# Side-chain requirements for a nanobody against S-adenosylmethionine decarboxylase

This site on S-adenosylmethionine decarboxylase mixes hydrophobic side chains with charged residues and exposed backbone, across a helix, a strand and neighbouring loops. A nanobody must cover the nonpolar surface while compensating for the water it strips from polar groups. All structures here are computed, and every outcome comes from a prediction about the interface rather than a measurement.

Target sequence: MIYHKHLLVNAKVNNPINTEESGIEFLKNLVNQINMKIIKGPFASYVDAPGNRGLTAIVMIETSHIAFHIWDELDPALIQFDLYTCGQLDLDAVLKTFGSQFDIKEIDWVLFDRESGFVVEAQSS

Starting nanobody: DVQLVESGGGLVQPGGSLRLSCAASGDIFGILWMGWYRQAPGKQRELVATIVGDDIIRYADSVKGRFTISRDNAKNTVYLQMNSLRPEDTAVYYCNAYIRPRDGLYRLYWGQGTLVTVSS

Computed backbone of the complex, before any changes:
Amino acid sequence: MIYHKHLLVNAKVNNPINTEESGIEFLKNLVNQINMKIIKGPFASYVDAPGNRGLTAIVMIETSHIAFHIWDELDPALIQFDLYTCGQLDLDAVLKTFGSQFDIKEIDWVLFDRESGFVVEAQSS
Amino acid sequence: DVQLVESGGGLVQPGGSLRLSCAASGDIFGILWMGWYRQAPGKQRELVATIVGDDIIRYADSVKGRFTISRDNAKNTVYLQMNSLRPEDTAVYYCNAYIRPRDGLYRLYWGQGTLVTVSS
Repeated sequence: MIYHKHLLVNAKVNNPINTEESGIEFLKNLVNQINMKIIKGPFASYVDAPGNRGLTAIVMIETSHIAFHIWDELDPALIQFDLYTCGQLDLDAVLKTFGSQFDIKEIDWVLFDRESGFVVEAQSS
Repeated sequence: DVQLVESGGGLVQPGGSLRLSCAASGDIFGILWMGWYRQAPGKQRELVATIVGDDIIRYADSVKGRFTISRDNAKNTVYLQMNSLRPEDTAVYYCNAYIRPRDGLYRLYWGQGTLVTVSS
């Protein structure tokens, strides 16, 4: 069975990731927790430009990709996270990985089925 | 409706112990994580401890070795065993949890807090 899952997460956190090494480790851990396999990366880059400081990290997995951006000039910091997969997605494992990594002040998400457009399959309240 | 209710706060002498409880009530499908925070007068709320799932535990440095978080899934309850208490542990302690109600989606819930006072 081929799936067409696209998970978007926005989170506001007090302890953002701000090093490339920690961003890479977060993605490696996440991919392991959701039982997926890395094909390329992870790759991470920290942009140190006033007004636009933050970490970008991305990984290619067997079933598509994961990426995130953290804007650490905001207080709390803003995380914008993408996961696209054609495999099964363990949403609870993704949410648990966020809960174990971050001191979360707010978290919102939406899960789309992308086969026939942008169909909301589930979302946070 | 889902609610979190803390209990177990009180007055204790330095070096003493307290056990806090936080029970989630209502029609609950599941709980992904639970945690304890504290807020002293005039200070920001800070993380004390979290438990994700059954066994991924994190402590603030200031409480490591003195506090223990644990969880009873049958009762939807998290505990904080606080040993070797110090005056600087005086605060209102809040629990939170990321809970899916049976007829809803996951949300972050907070309790109303329980006061812990550590003084001679």

Numbering is sequential along each chain, without an antibody scheme. Edits always refer to the binder, and each variant is built from and compared with the running best, initially the starting nanobody.

## 1. R58F, Y98F, L105I and Y106D

Together, R58F, Y98F, L105I and Y106D have a strongly negative predicted effect. In CDR2, R58 hydrogen-bonds to the target backbone at S100 and Q101, while Y98 in CDR3 hydrogen-bonds to target W109. Phenylalanine can do neither, which may explain the loss, although the variant has no reliable pose and the other CDR3 edits could contribute.

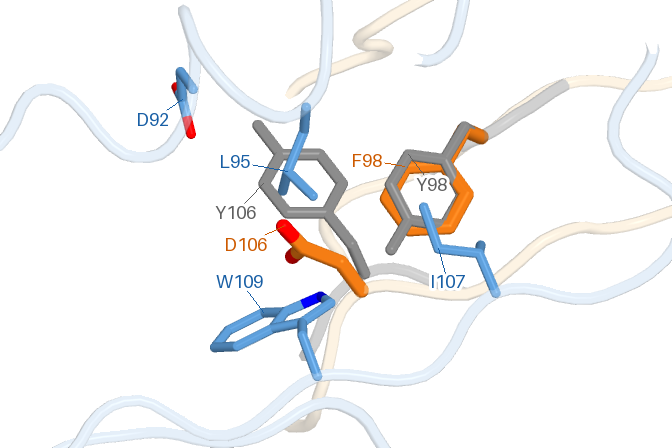
Y98F and Y106D are laid onto the earlier pose, with old side chains gray, new ones orange, and target D92, L95, I107 and W109 blue. Only one of the repeated predictions is pictured each time, with dashes for its possible hydrogen bonds; the description keeps to bonds found in a majority of the models.

## 2. L108D

The predicted effect of L108D alone is strongly negative. This CDR3 leucine only grazes target I104 and K105, so its contacts hardly explain why no dependable pose remains. Aspartate may be costly to shield from water here.

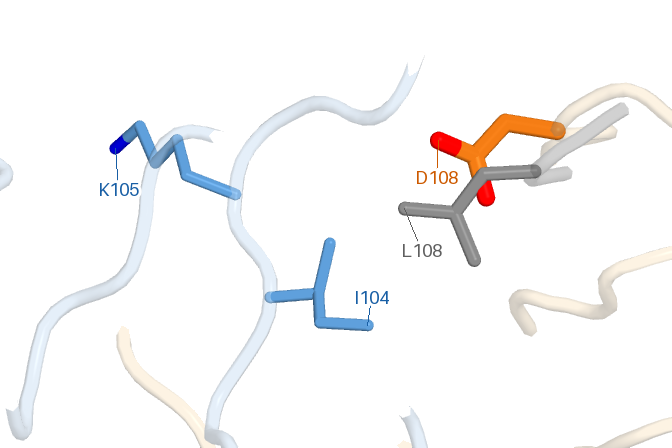
L108D is shown beside target I104 and K105.

## 3. L32V, G53P, R58Y and L105V

Combining L32V, G53P, R58Y and L105V gives a large negative predicted effect. Valine shortens the leucines that rest against target D92, L95 and K96 (from CDR1) and Q123 and S124 (from CDR3). CDR2 loses its hydrogen-bonding arginine and gains a restrictive proline. Without a credible pose, the cause stays unresolved.

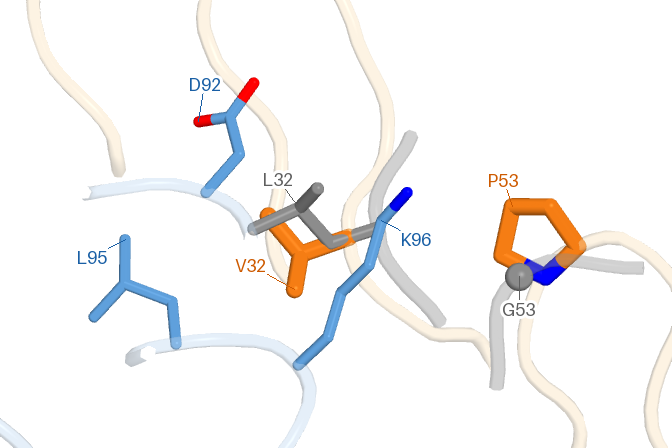
L32V and G53P appear with target D92, L95 and K96.

## 4. W33F

For W33F, the predicted effect is strongly negative. The CDR1 tryptophan lies against target G99 and I104, and with phenylalanine the binder cannot be placed reliably. Glycine leaves the helix surface open, and the smaller ring may cover it inadequately.

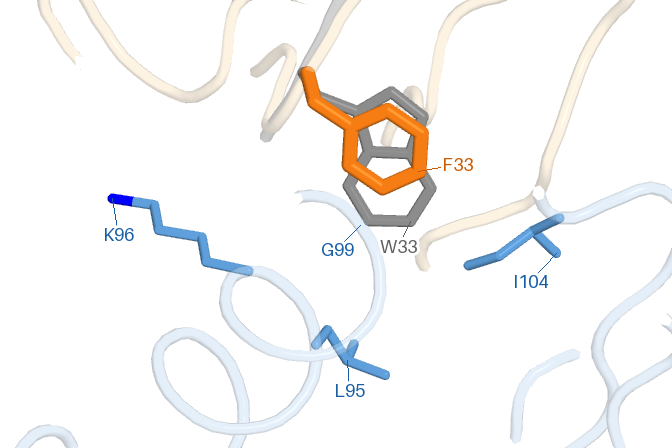
W33F is drawn with target L95, K96, G99 and I104.

## 5. L32D, I56V, L105G and R107D

The variant carrying L32D, I56V, L105G and R107D shows a large negative predicted effect. Its pose is uncertain, but L32D would put a carboxylate near target D92, suggesting repulsion. L105G also deletes a packing side chain, and R107D reverses the charge beside target S125.

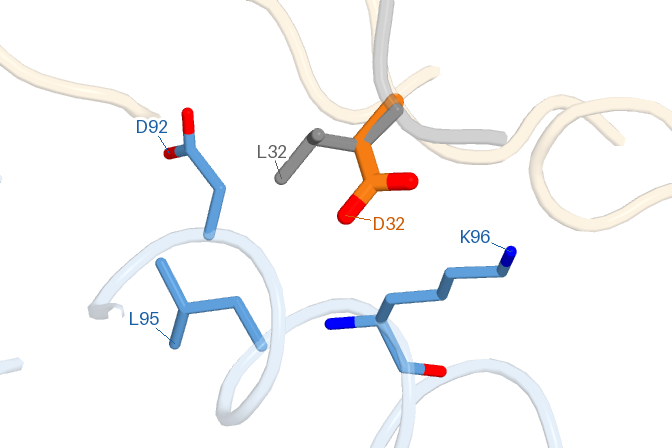
L32D is shown with target D92, L95 and K96.

## 6. I56T

I56T has a strongly positive predicted effect and enters the running best. Both isoleucine and threonine at this CDR2 position merely brush target S100, so the contacts do not explain the gain. A smaller, more polar residue may suit the interface rim or favor a useful loop conformation.

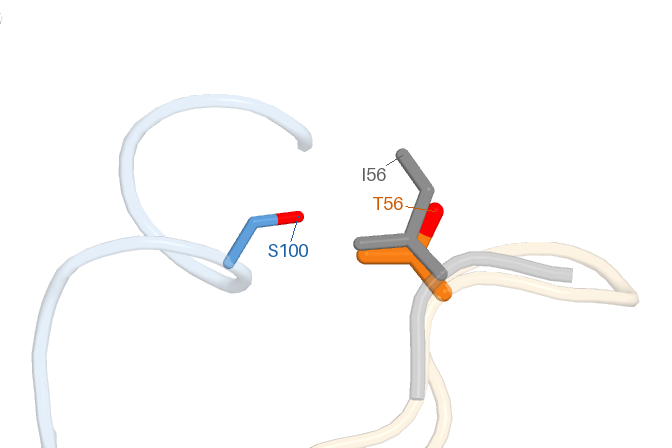
I56T appears beside target S100.

## 7. R100K

With R100K, the predicted effect is essentially neutral, and the edit is not kept. The exchange preserves a positive charge in CDR3, and neither residue contacts the target consistently.

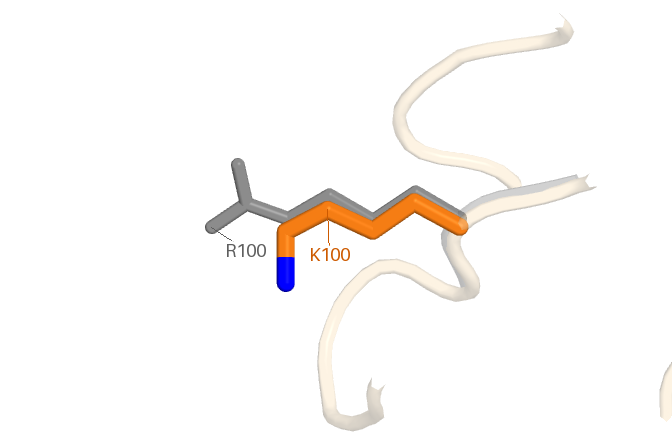
R100K is shown with no target residue near enough to draw.

## 8. G30S, R100K, R102L and D103S

The joint predicted effect of G30S, R100K, R102L and D103S is positive, and all are carried forward. Binder K100 now forms a salt bridge with target D92, and binder Y106 gains packing against target L95. S30 in CDR1 and L102 and S103 in CDR3 make no lasting contact. Since R100K alone was neutral, the accompanying edits may reposition CDR3, but none can be credited individually.

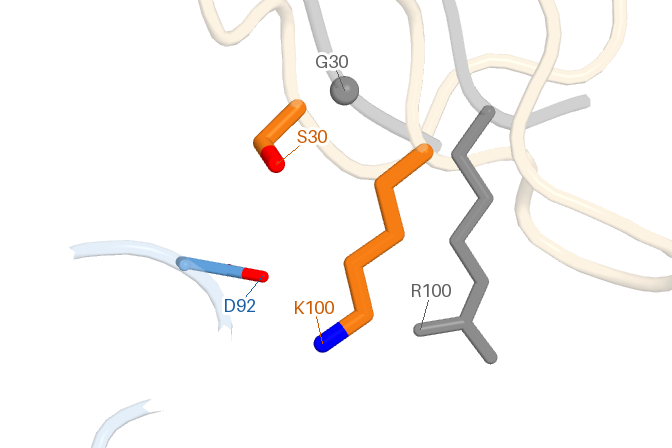
R100K and G30S are drawn with target D92.

## 9. L108R

L108R has a negative predicted effect. The leucine only skims target K105, whereas arginine hydrogen-bonds to the backbone of target I104, and binder Y106 gains packing against target L91. Added contacts do not account for a decline. Taken with L108D, the result suggests that either charge is unwelcome here.

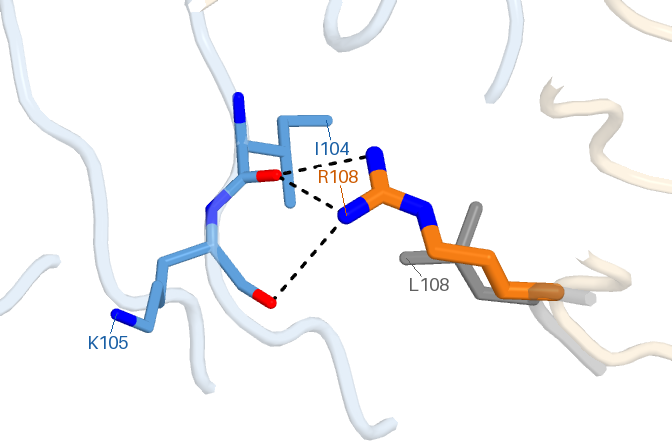
L108R appears with target I104 and K105.

## 10. L32M, W33Q, R58K and L105K

Introducing L32M, W33Q, R58K and L105K produces a strongly negative predicted effect, with no trustworthy pose. In the running best, R58 bonds to the target backbone at S100, Q101 and F102, an arrangement that lysine's compact amine probably cannot reproduce. W33Q and L105K also make hydrophobic packing residues polar.

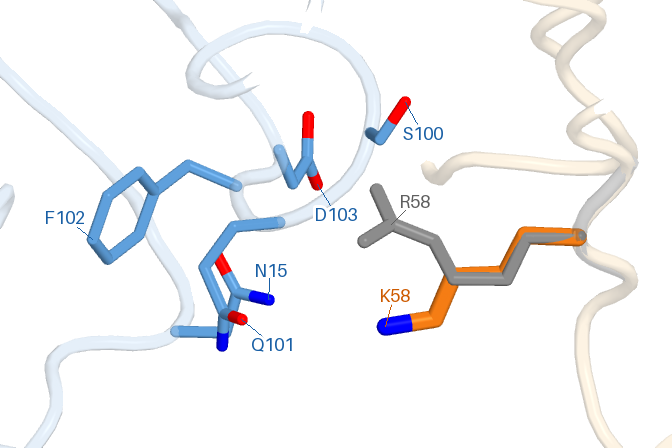
R58K is laid onto the earlier pose near target N15, S100, Q101, F102 and D103.

## 11. L32Y, W33Q, R58H and L108Y

For L32Y, W33Q, R58H and L108Y together, the predicted effect is strongly negative. No convincing pose emerges. Plausibly, L32Y crowds the target helix, W33Q uncovers target L95, G99 and I104, and histidine falls short of the backbone that arginine reaches.

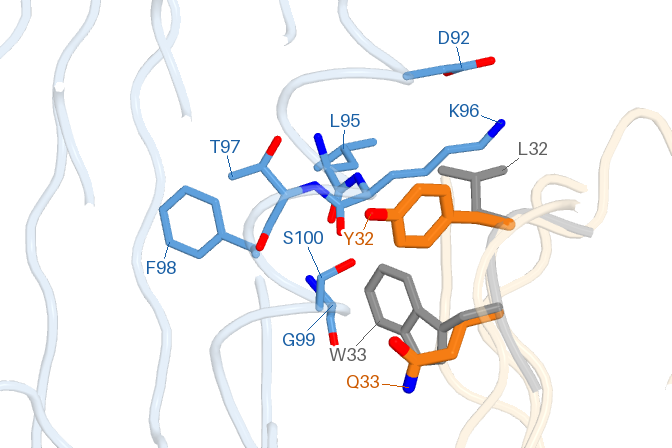
L32Y and W33Q are overlaid on the earlier pose beside target D92 and L95 through S100.

## 12. Y98W, K100S, Y106W and L108I

The CDR3 edits Y98W, K100S, Y106W and L108I have a large negative predicted effect. Before them, binder Y106 hydrogen-bonds to target D92, lies against L95 and W109, and pairs its backbone with that of S125. Both new tryptophans make contacts, including hydrogen bonds from W98 to the target L95 backbone and from W106 to target D92, and binder I108 meets target I104 and I107.

However, neither tryptophan engages target W109, and the salt bridge disappears. The pose shifts, moving binder L32 from target D92, L95 and K96 to G99 and S100. The larger rings may force a less favorable placement.

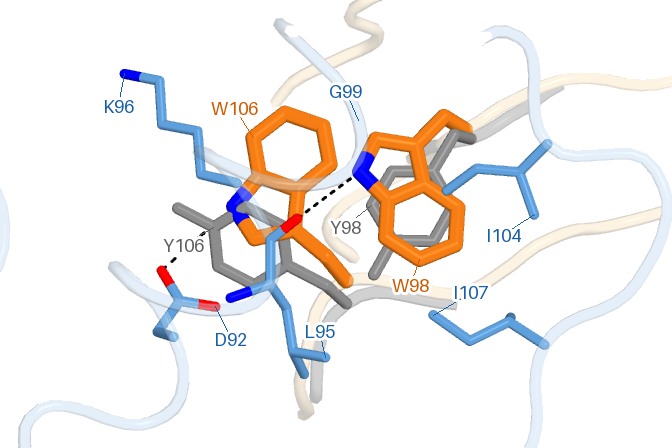
Y106W and Y98W are shown with the old binder laid onto the new pose, near target D92, L95, K96, G99, I104 and I107.

## 13. L32G, K100S, Y106S and R107K

A strongly negative predicted effect follows from L32G, K100S, Y106S and R107K. The pose is unresolved, but the smaller residues would give up packing around target L95 and W109 and the salt bridge to D92, a likely source of the loss.

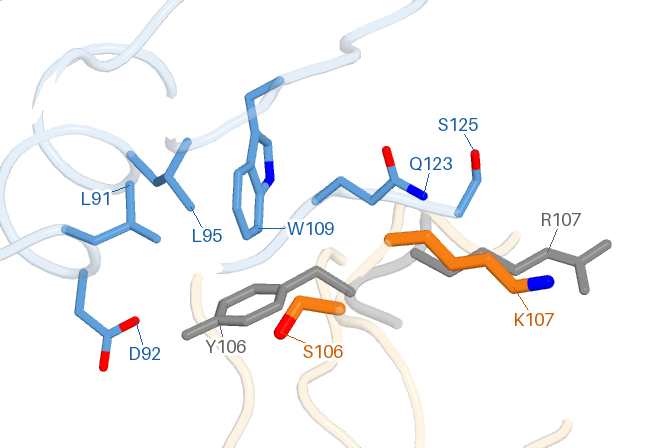
Y106S and R107K appear with target L91, D92, L95, W109, Q123 and S125.

## 14. L32I, W33F, Y98G and R107H

L32I, W33F, Y98G and R107H jointly have a large negative predicted effect and yield no reliable pose. W33F, already damaging alone in the starting nanobody, may be sufficient. Y98G additionally removes the side chain that meets target I107 and W109.

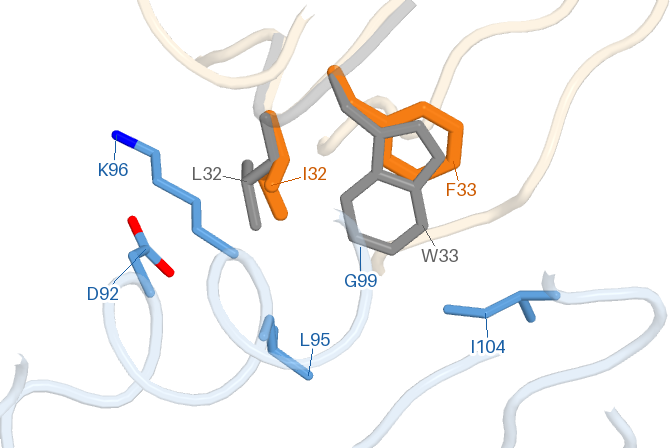
W33F and L32I are laid onto the earlier pose with target D92, L95, K96, G99 and I104.

## 15. R58K, Y98E, L105M and R107L

The predicted effect of R58K, Y98E, L105M and R107L is strongly negative. Lysine may weaken the bonds to the target backbone, while glutamate would bring charge against hydrophobic target I107 and W109. With placement uncertain, both explanations remain tentative.

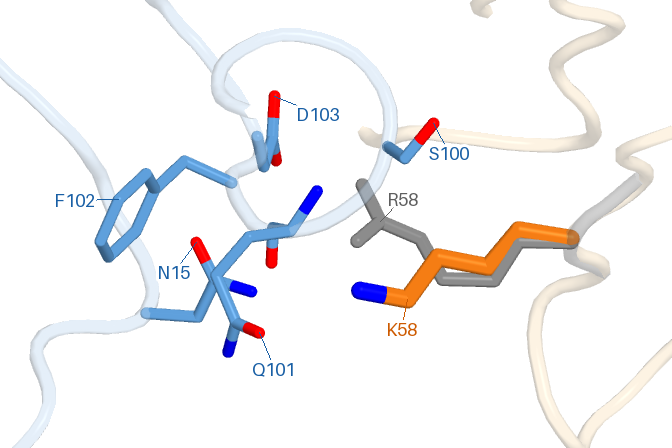
R58K is overlaid on the earlier pose beside target N15 and S100 through D103.

## 16. K100H

K100H is about neutral in its predicted effect, and lysine stays. The salt bridge to target D92 is lost, as is binder W33's packing against target L95, while binder Y106 gains contact with target L91. Either these changes offset each other or the salt bridge contributes little.

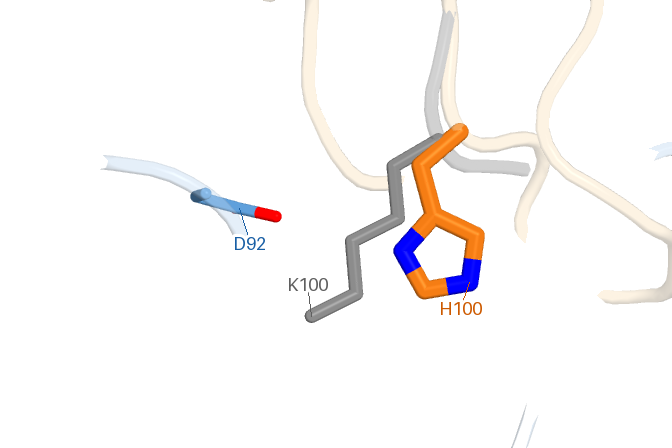
K100H is drawn with target D92.

## 17. V52N, T56H, Y106N and R107H

With V52N, T56H, Y106N and R107H, the predicted effect is strongly negative. V52N puts a polar amide where the CDR2 valine fits against target K96, G99 and S100, T56H replaces the favorable threonine, and Y106N removes an aromatic ring. Any of the edits might underlie the lack of a dependable pose.

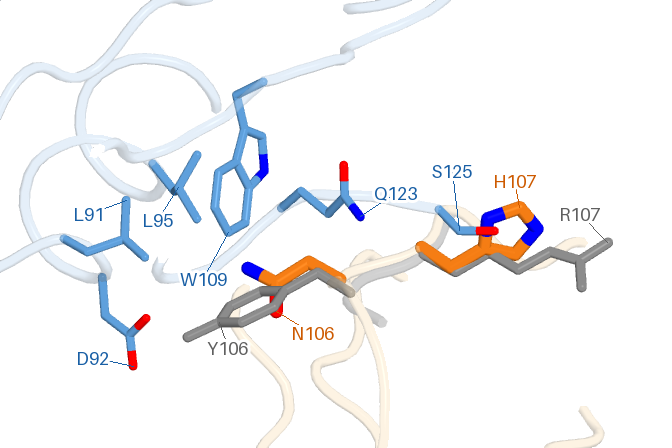
Y106N and R107H are laid onto the earlier pose near target L91, D92, L95, W109, Q123 and S125.

## The best design and what the site favors

Variant 8 is the overall best, carrying G30S, I56T, R100K, R102L and D103S. Its predicted binding is far better than that of the starting nanobody.

Final sequence: DVQLVESGGGLVQPGGSLRLSCAASGDIFSILWMGWYRQAPGKQRELVATIVGDDTIRYADSVKGRFTISRDNAKNTVYLQMNSLRPEDTAVYYCNAYIKPLSGLYRLYWGQGTLVTVSS

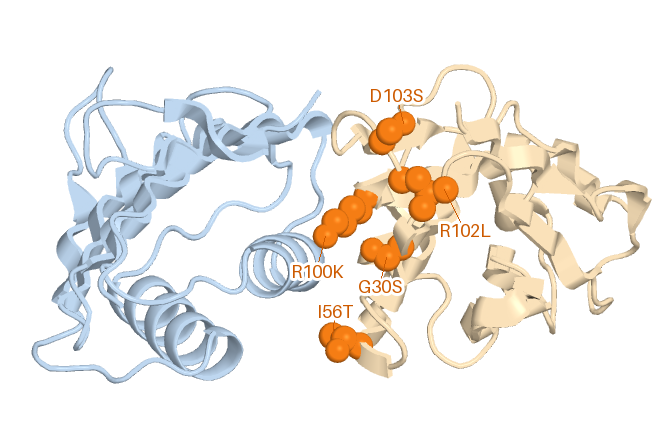
The final complex shows the target in pale blue, the binder in pale orange, and side chains changed from the start as orange spheres.

The predictions favor hydrophobic cover for the target helix, supplied by the binder's aliphatic L32 and V52 and the broad ring of W33. They favor tyrosines at binder positions 98 and 106, combining packing with hydrogen bonds around target W109 and D92, and arginine at 58 to reach the target backbone. Binder L105 and R107 lie against the end of the target chain, while framework Y37 and L47 meet target D103. Of these positions, only 33 is tested alone, so the other preferences rest on contacts and combined edits.

At the binder's rim, the predictions favor small, polar threonine at 56 and leucine at 108, whereas position 100 tolerates some variation. They argue against shrinking W33, placing charge at 108, and replacing several central contact residues at once, even where the replacements make new contacts.